A methionine on a helix, flanked by leucines and isoleucines, marks the centre of this site on a response regulator receiver domain-containing protein from Rhodobacterales. The binder is a nanobody. Everything said here about structures and binding comes from computational prediction, not measurement.

Target sequence: MIRLLHVEDDLDILEITLMALGISGEFEIKQCSSPEDALREVEQFGPDVLLLDLMMPGMSGDILLGKLRTIPSLATTTAIFMTARAQPHEIEALISKGAKDVIVKPFDALTLGDQVKAIFERA

Starting nanobody: QVQLVEYGGGSVQAGGYLRLSCVASGSISSIIAIGWYRQAPGKERELVASIYSSGRELYADSVKGRFTISRDNAKNTVYLQMNSLKPEDTAVYYCAALFPDYVTGLYWGQGTQVTVSS

Modelled complex:
């Protein structure tokens, strides 16, 4: 069971992502609707994967990742950004900020779980 | 193209039961998952239970052991059997479907009111 923390302010995306990630039954999913909730809850949950929306009000996903990385247990936790911004330059910048990969929105609900697992398992 | 209509809502006293139905106008054989969400006044919508094309069932912790989701493909219907109802279960209950297409959201029904009085 892969422990996944999903942070996303759009309630529709939270709902579809939860249902999509549930297809395989391989994930234990915790969702936060704000970066602030994620910071409060992350240590107790102990995620294997951080799935972070990039554009959120108040604090972007890349800023959130920077704050999460200050927590020792999360220093090397797999981080994946979800973004509508797909130019190669933009993706490269997110990787340099400590993400292992980027998932471009809109995503395929059938394959989302496989995509996340493949990223997580990649050496 | 697919329409979802919820039936079976109503008022019941605590400890009672209700059975909700979600009827699809198209075939549900192509649907990846159908779930029940609920929204109480002043709260965000939350997933209650879902059933996947594989037959896999998921439940929110708050309803485990009390609610059962099931599917009848011949009738294009998904059911939510709700037993041992509590006032905290009072909400509008929505049926929602996940399709294999590109999606920016779920396909939603109109909702049905469930009221549990103490």
């Amino acid at each position: 069971m892969i422990r996944l923390l999903h942070v996303e302010d759009d309630l529709d995306i939270l709902e579809i992502t939860l249902m999509a990630l549930g297809i395989s039954g391989e994930f234990e999913i915790k969702q936060c609707s704000s970066p602030e909730d994620a910071l409060r809850e992350v240590e107790q949950f102990g995620p294997d994967v951080l799935l972070l929306d990039l554009m959120m009000p108040g604090m972007s996903g890349d800023i959130l990742l920077g704050k999460l990385r200050t927590i020792p247990s999360l220093a090397t936790t797999t981080a994946i950004f979800m973004t509508a911004r797909a130019q190669p330059h933009e993706i490269e910048a997110l990787i340099s900020k400590g993400a292992k990969d980027v998932i471009v929105k809109p995503f395929d609900a059938l394959t989302l779980g496989d995509q996340v697992k493949a990223i997580f398992e990649r050496a | 193209q697919v329409q979802l209509v919820e039936y079976g809502g109503g008022s019941v006293q605590a400890g009672g039961y209700l059975r909700l139905s979600c009827v699809a106008s198209g075939s549900i054989s192509s649907i990846i998952a159908i779930g029940w969400y609920r929204q109480a006044p002043g709260k965000e919508r939350e997933l209650v239970a879902s059933i996947y094309s594989s037959g896999r069932e998921l439940y929110a912790d708050s309803v485990k052991g009390r609610f059962t989701i099931s599917r009848d493909n011949a009738k294009n219907t998904v059911y939510l059997q709700m037993n041992s109802l509590k006032p905290e279960d009072t909400a509008v209950y929505y049926c929602a479907a996940l399709f294999p297409d590109y999606v920016t959201g779920l396909y939603w029904g109109q909702g049905t009111q469930v009221t549990v009085s103490s």

Numbering is sequential along each chain, not an antibody scheme. The methionine is target M19, and the starting nanobody, the first current lead, meets it with framework residues and all three binding loops (CDR1 to CDR3).

## Round 1

Is I34M/G105R a gain or a loss for binding? A predicted loss.

Binder I34 in CDR1 only grazes target M19, as G105 in CDR3 does target I16. The variant cannot be placed reliably, and these faint contacts do not explain why.

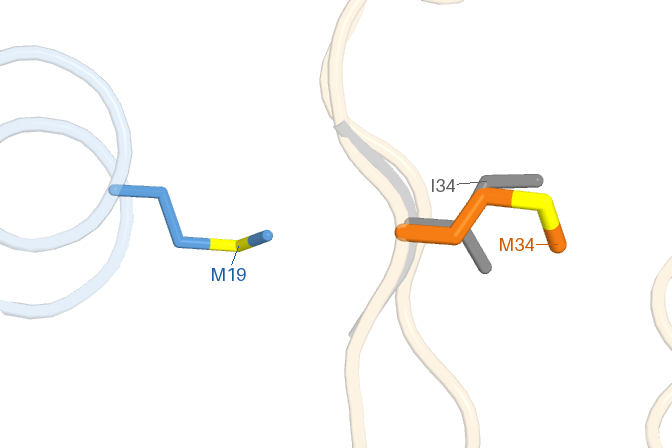
I34M beside target M19, with the old side chain gray, the new one orange and target residues blue. Dashes in these pictures mark polar contacts in a single prediction; the discussion ignores those that don't recur across predictions.

## Round 2

Where does Y52F/R56Y/L98F/Y102K land relative to the current lead? Below it, by prediction.

In CDR2, binder Y52 hydrogen-bonds to the backbone of target M19, and R56 rests on target G25. In CDR3, L98 touches target I16, M19 and A109, and Y102 touches target P106. No dependable pose emerges. Phenylalanine cannot make tyrosine's hydrogen bond, which is one possible cause.

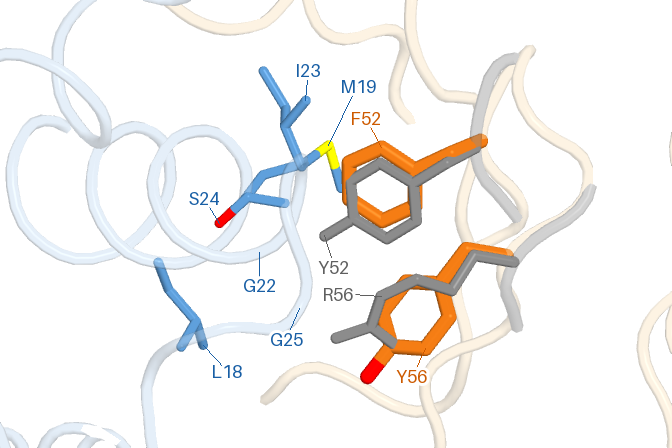
R56Y and Y52F laid onto the earlier pose, near target M19, I23 and G25.

## Round 3

True or false: Y52V/G105A would favor binding? False; it is predicted to disfavor it.

The ring of binder Y52 covers target M19, G22 and I23. Valine is probably too short to do so, though the variant's placement is uncertain and G105A may contribute.

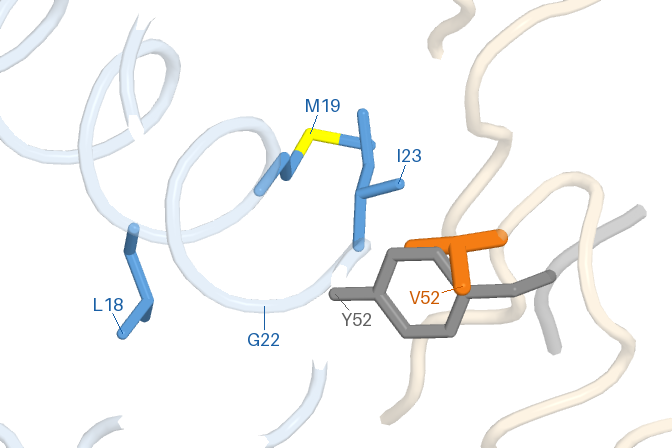
Y52V beside target L18, M19, G22 and I23.

## Round 4

How does binding fare with I34L/L98E/P100S/V103T? It is greatly impaired in the prediction.

Binder L98 sits among nonpolar groups, P100 lies on target L110, and V103 on target I16. The variant finds no convincing pose. Burying a charged glutamate at 98 is plausibly costly.

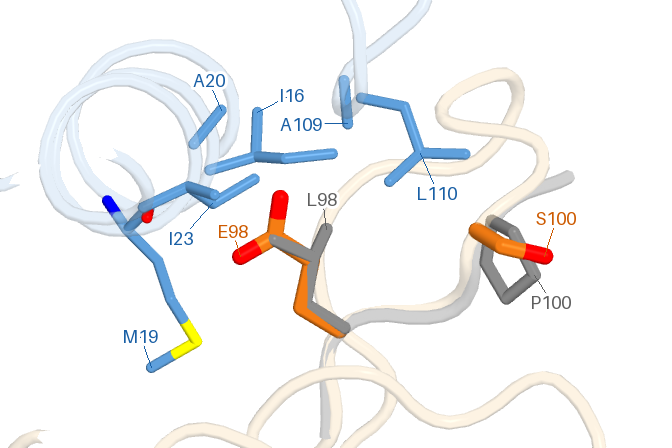
L98E and P100S laid onto the earlier pose, near target I16, M19, A109 and L110.

## Round 5

Would you call I32M/R56I a gain or a loss? Seemingly a loss, as computed.

Binder I32 in CDR1 touches target I23 and L110, while R56 meets the target loop at G25. Isoleucine offers that loop's backbone no side-chain hydrogen bonds, but without a trustworthy pose this explanation is conjecture.

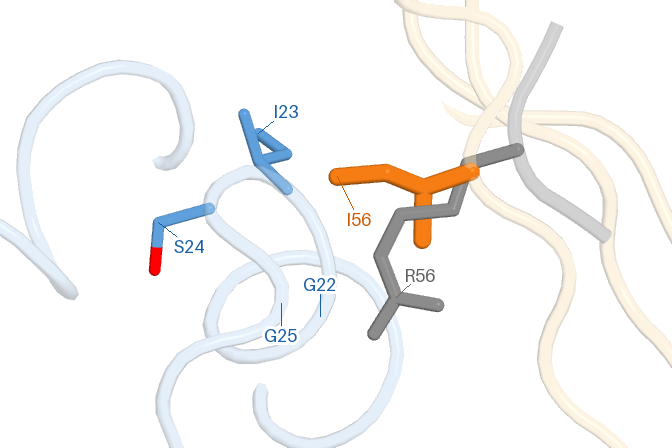
R56I beside target G22, I23, S24 and G25.

## Round 6

Where does Y52W/G105F stand against the current lead? Far below it in predicted binding.

Both changes add bulk, at binder 52 against the target helix and at 105 near target I16. Crowding is plausible, although the new contacts remain unresolved.

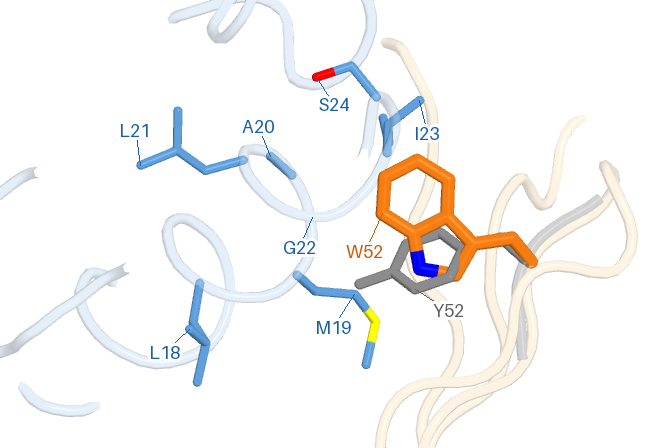
Y52W laid onto the earlier pose, along target L18 to S24.

## Round 7

True or false: L98I/V103I/G105R/L106M would help binding? False; modelled binding worsens.

Binder L98, V103 and L106 gather around target I16, and both leucines also touch target M19. Their replacements stay hydrophobic, yet no reliable complex results, so shape may matter too.

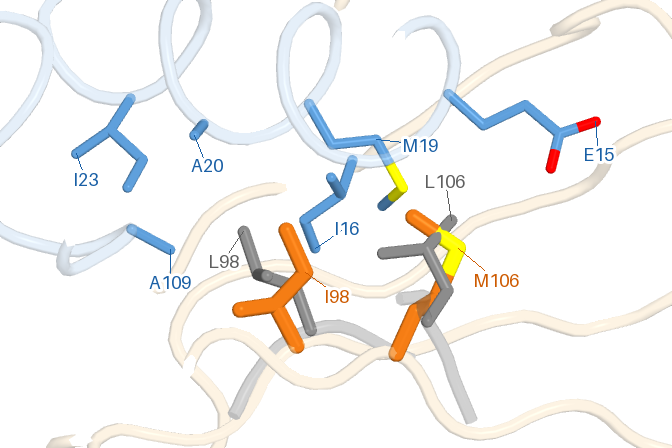
L98I and L106M near target E15, I16, M19 and A109.

## Round 8

What does L98M/L106E do to binding? It is predicted to impair it severely.

Binder L106 lies against target E15, I16 and M19. The variant's pose is uncertain, but glutamate here would likely lose hydrophobic contact and repel target E15.

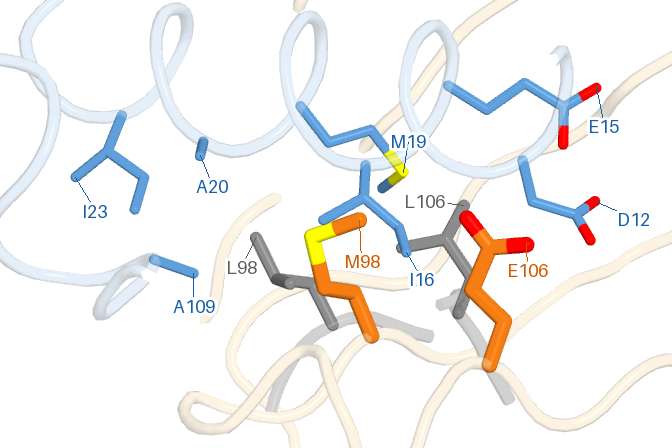
L98M and L106E near target D12, E15, I16 and M19.

## Round 9

Is I32V/E57T/V103T/G105R a gain or a loss? A predicted gain, and it becomes the current lead.

Where binder V103 touched target I16, T103 hydrogen-bonds to target D108, bonds backbone to backbone with A109 and touches L110. Binder V32 keeps isoleucine's partners, T57 has no steady contact, and R105 only brushes target I16. Binder L98 releases target I16, and Y102 releases target P106.

The new hydrogen bonds may help, but V103T and G105R also appear in losing variants, so neither earns sole credit.

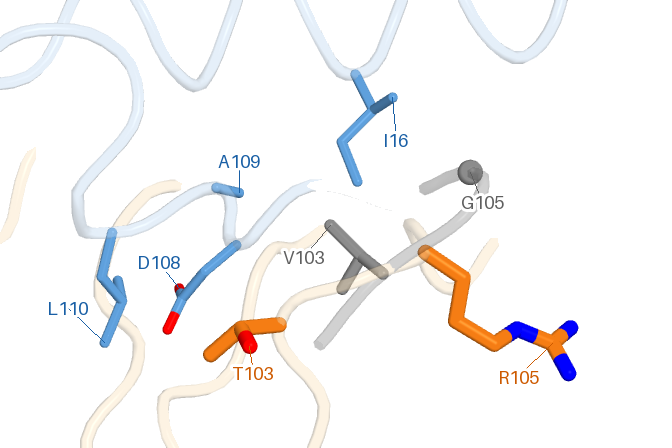
V103T and G105R near target I16, D108, A109 and L110, with the old binder laid onto the new pose.

## Round 10

Where does I28V/S53N land relative to the current lead? Above it, by prediction, so both changes stay.

Neither position, in CDR1 and CDR2 respectively, steadily touches the target before or after, suggesting an indirect effect. Binder L58 gains target G22, and L98 gains target I16 and I23. Meanwhile, binder A33 eases off target M19 and T103 loses both hydrogen bonds, which therefore seem dispensable.

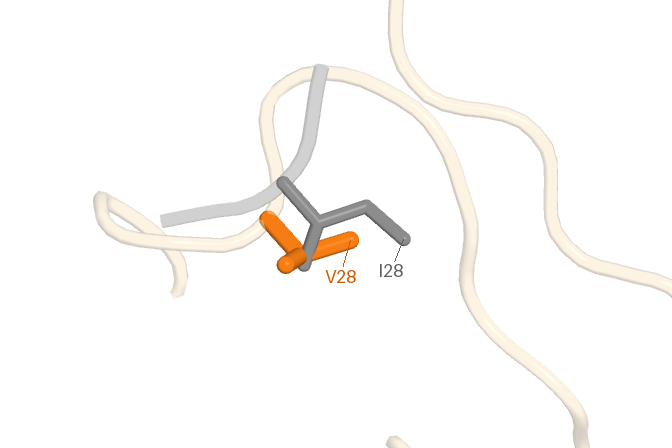
I28V, with no target residue close enough to draw.

## Round 11

True or false: Y102D/T104F would favor binding? False; computed binding weakens.

Binder Y102 now spans target P106, F107 and D108, whereas aspartate reaches only P106 and may repel D108. Binder F104 presses on target I13, K105 and P106, where threonine made only glancing contacts, but this apparently does not compensate.

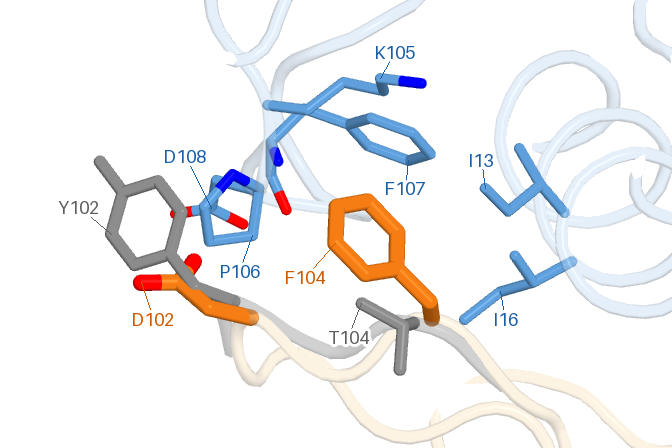
T104F and Y102D near target I13 and K105 to D108.

## Round 12

How would you characterise binding after Y52F/F99H/Y102D/T104S? Impaired, as modelled.

Binder F52 keeps target G22 and I23 but loses both packing and the hydrogen bond at M19. Binder D102 loses steady contact altogether, while positions 99 and 104 touch little either way. The missing tyrosines are the likeliest cause.

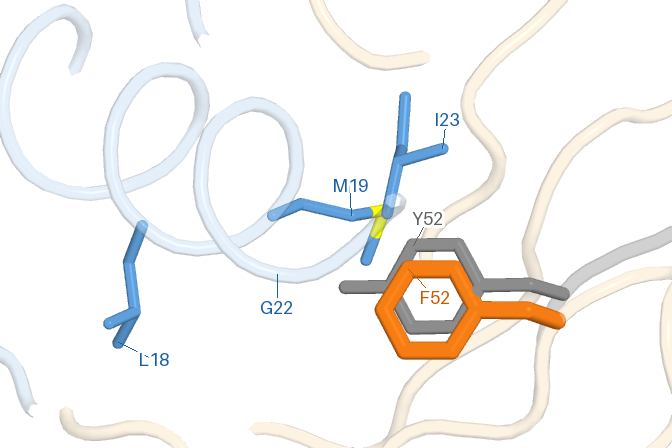
Y52F beside target L18, M19, G22 and I23.

## Round 13

Do you expect a gain or a loss from G35L/Y52F/T103K/L106R? The prediction is a large loss.

Binder G35 grazes target M19, while T103 and L106 rest on target I16. Added bulk and charge may disrupt this hydrophobic patch, and the Y52 hydroxyl goes too. No reliable pose is available to check this.

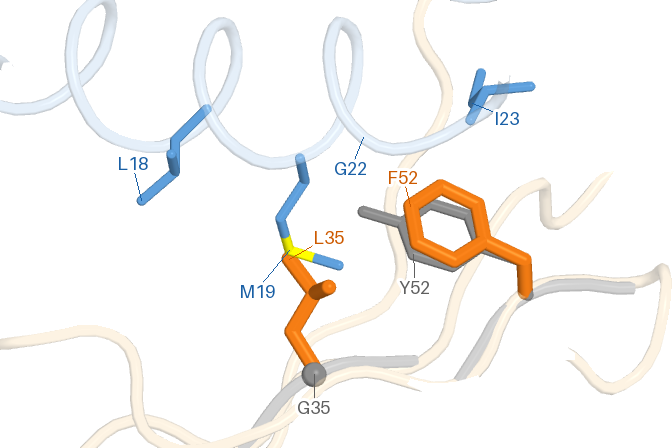
Y52F and G35L laid onto the earlier pose, near target L18, M19, G22 and I23.

## Round 14

Where does A33G/F99I stand against the current lead? Above it in predicted binding, and it takes over.

Binder position 33 still grazes target M19, and 99 loses its faint touch on target A109. Elsewhere, binder L47 and S50 gain target M19, while V32 leaves target I23. Smaller side chains may let the binder settle around the methionine.

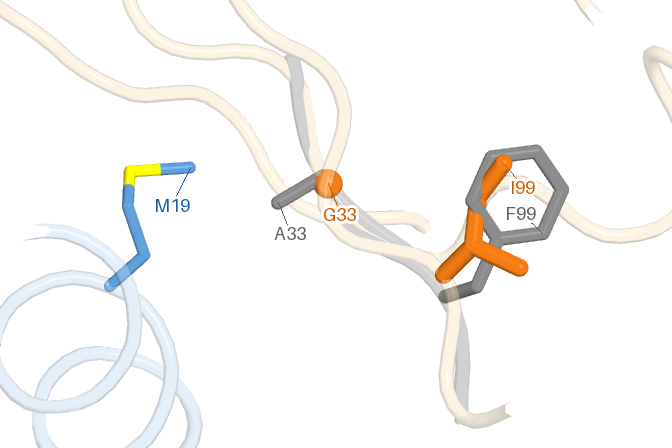
A33G and F99I with target M19.

## Round 15

True or false: I34M/Y52F/P100S/Y102D would strengthen binding? False; predicted binding is far worse.

Binder F52 keeps its packing but loses the hydrogen bond, and D102 loses tyrosine's hold on target P106 to D108. Binder M34 and S100 keep their predecessors' contacts, but L47 and S50 leave target M19. These losses seem to outweigh a new hydrogen bond from binder T104 to the backbone of target F107.

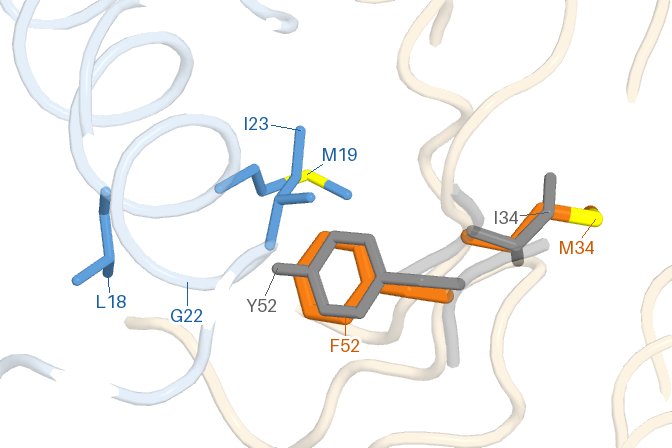
Y52F and I34M near target L18, M19, G22 and I23.

## Round 16

What happens to binding with V32K/G33D/I34L/R105K? It is greatly impaired, as computed.

Binder V32 touches target L110, G33 and I34 skim target M19, and R105 rests on target D12. The variant cannot be placed with confidence, perhaps because the new CDR1 charges face hydrophobic side chains.

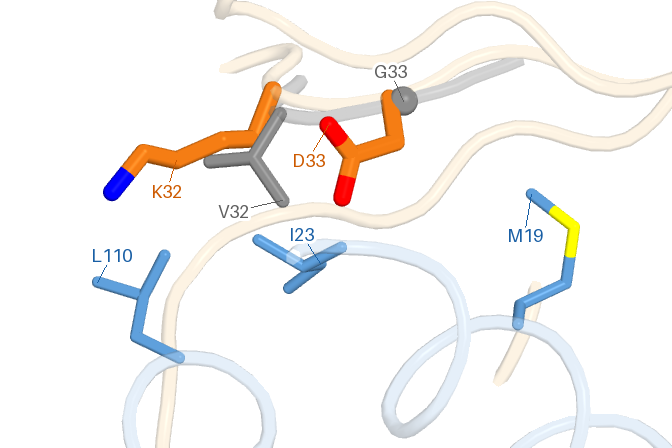
V32K and G33D laid onto the earlier pose, near target M19, I23 and L110.

## What the target wants

The best design comes from round 14 and carries I28V/I32V/A33G/S53N/E57T/F99I/V103T/G105R. Its interface is confidently modelled, and its predicted binding is far better than the starting nanobody's.

Final sequence: QVQLVEYGGGSVQAGGYLRLSCVASGSVSSIVGIGWYRQAPGKERELVASIYNSGRTLYADSVKGRFTISRDNAKNTVYLQMNSLKPEDTAVYYCAALIPDYTTRLYWGQGTQVTVSS

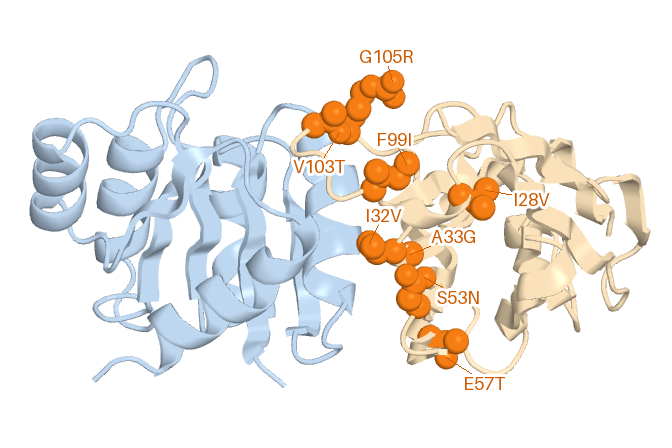
The final complex, with the target pale blue, the binder pale orange and side chains that differ from the start as orange spheres.

The predictions favor a largely hydrophobic cradle around target M19, built from binder Y37, L47, S50, Y52, L98 and L106, with both tyrosines also hydrogen-bonding to the helix backbone. Beside it, they favor compact nonpolar residues at binder 32 and 100 against target L110, and an aromatic ring at 102 along target P106 to D108.

Charge fits at the rim, where binder R45 forms a salt bridge with target E15, R56 bonds to the backbone of target I23 and S24, and R105 meets target D12.

The predictions disfavor variants that replace binder Y52 or Y102, or put charge at 32, 33, 98 or 106, while modest changes just outside the main contacts can help. Because every round combines changes, each single-position preference remains an inference.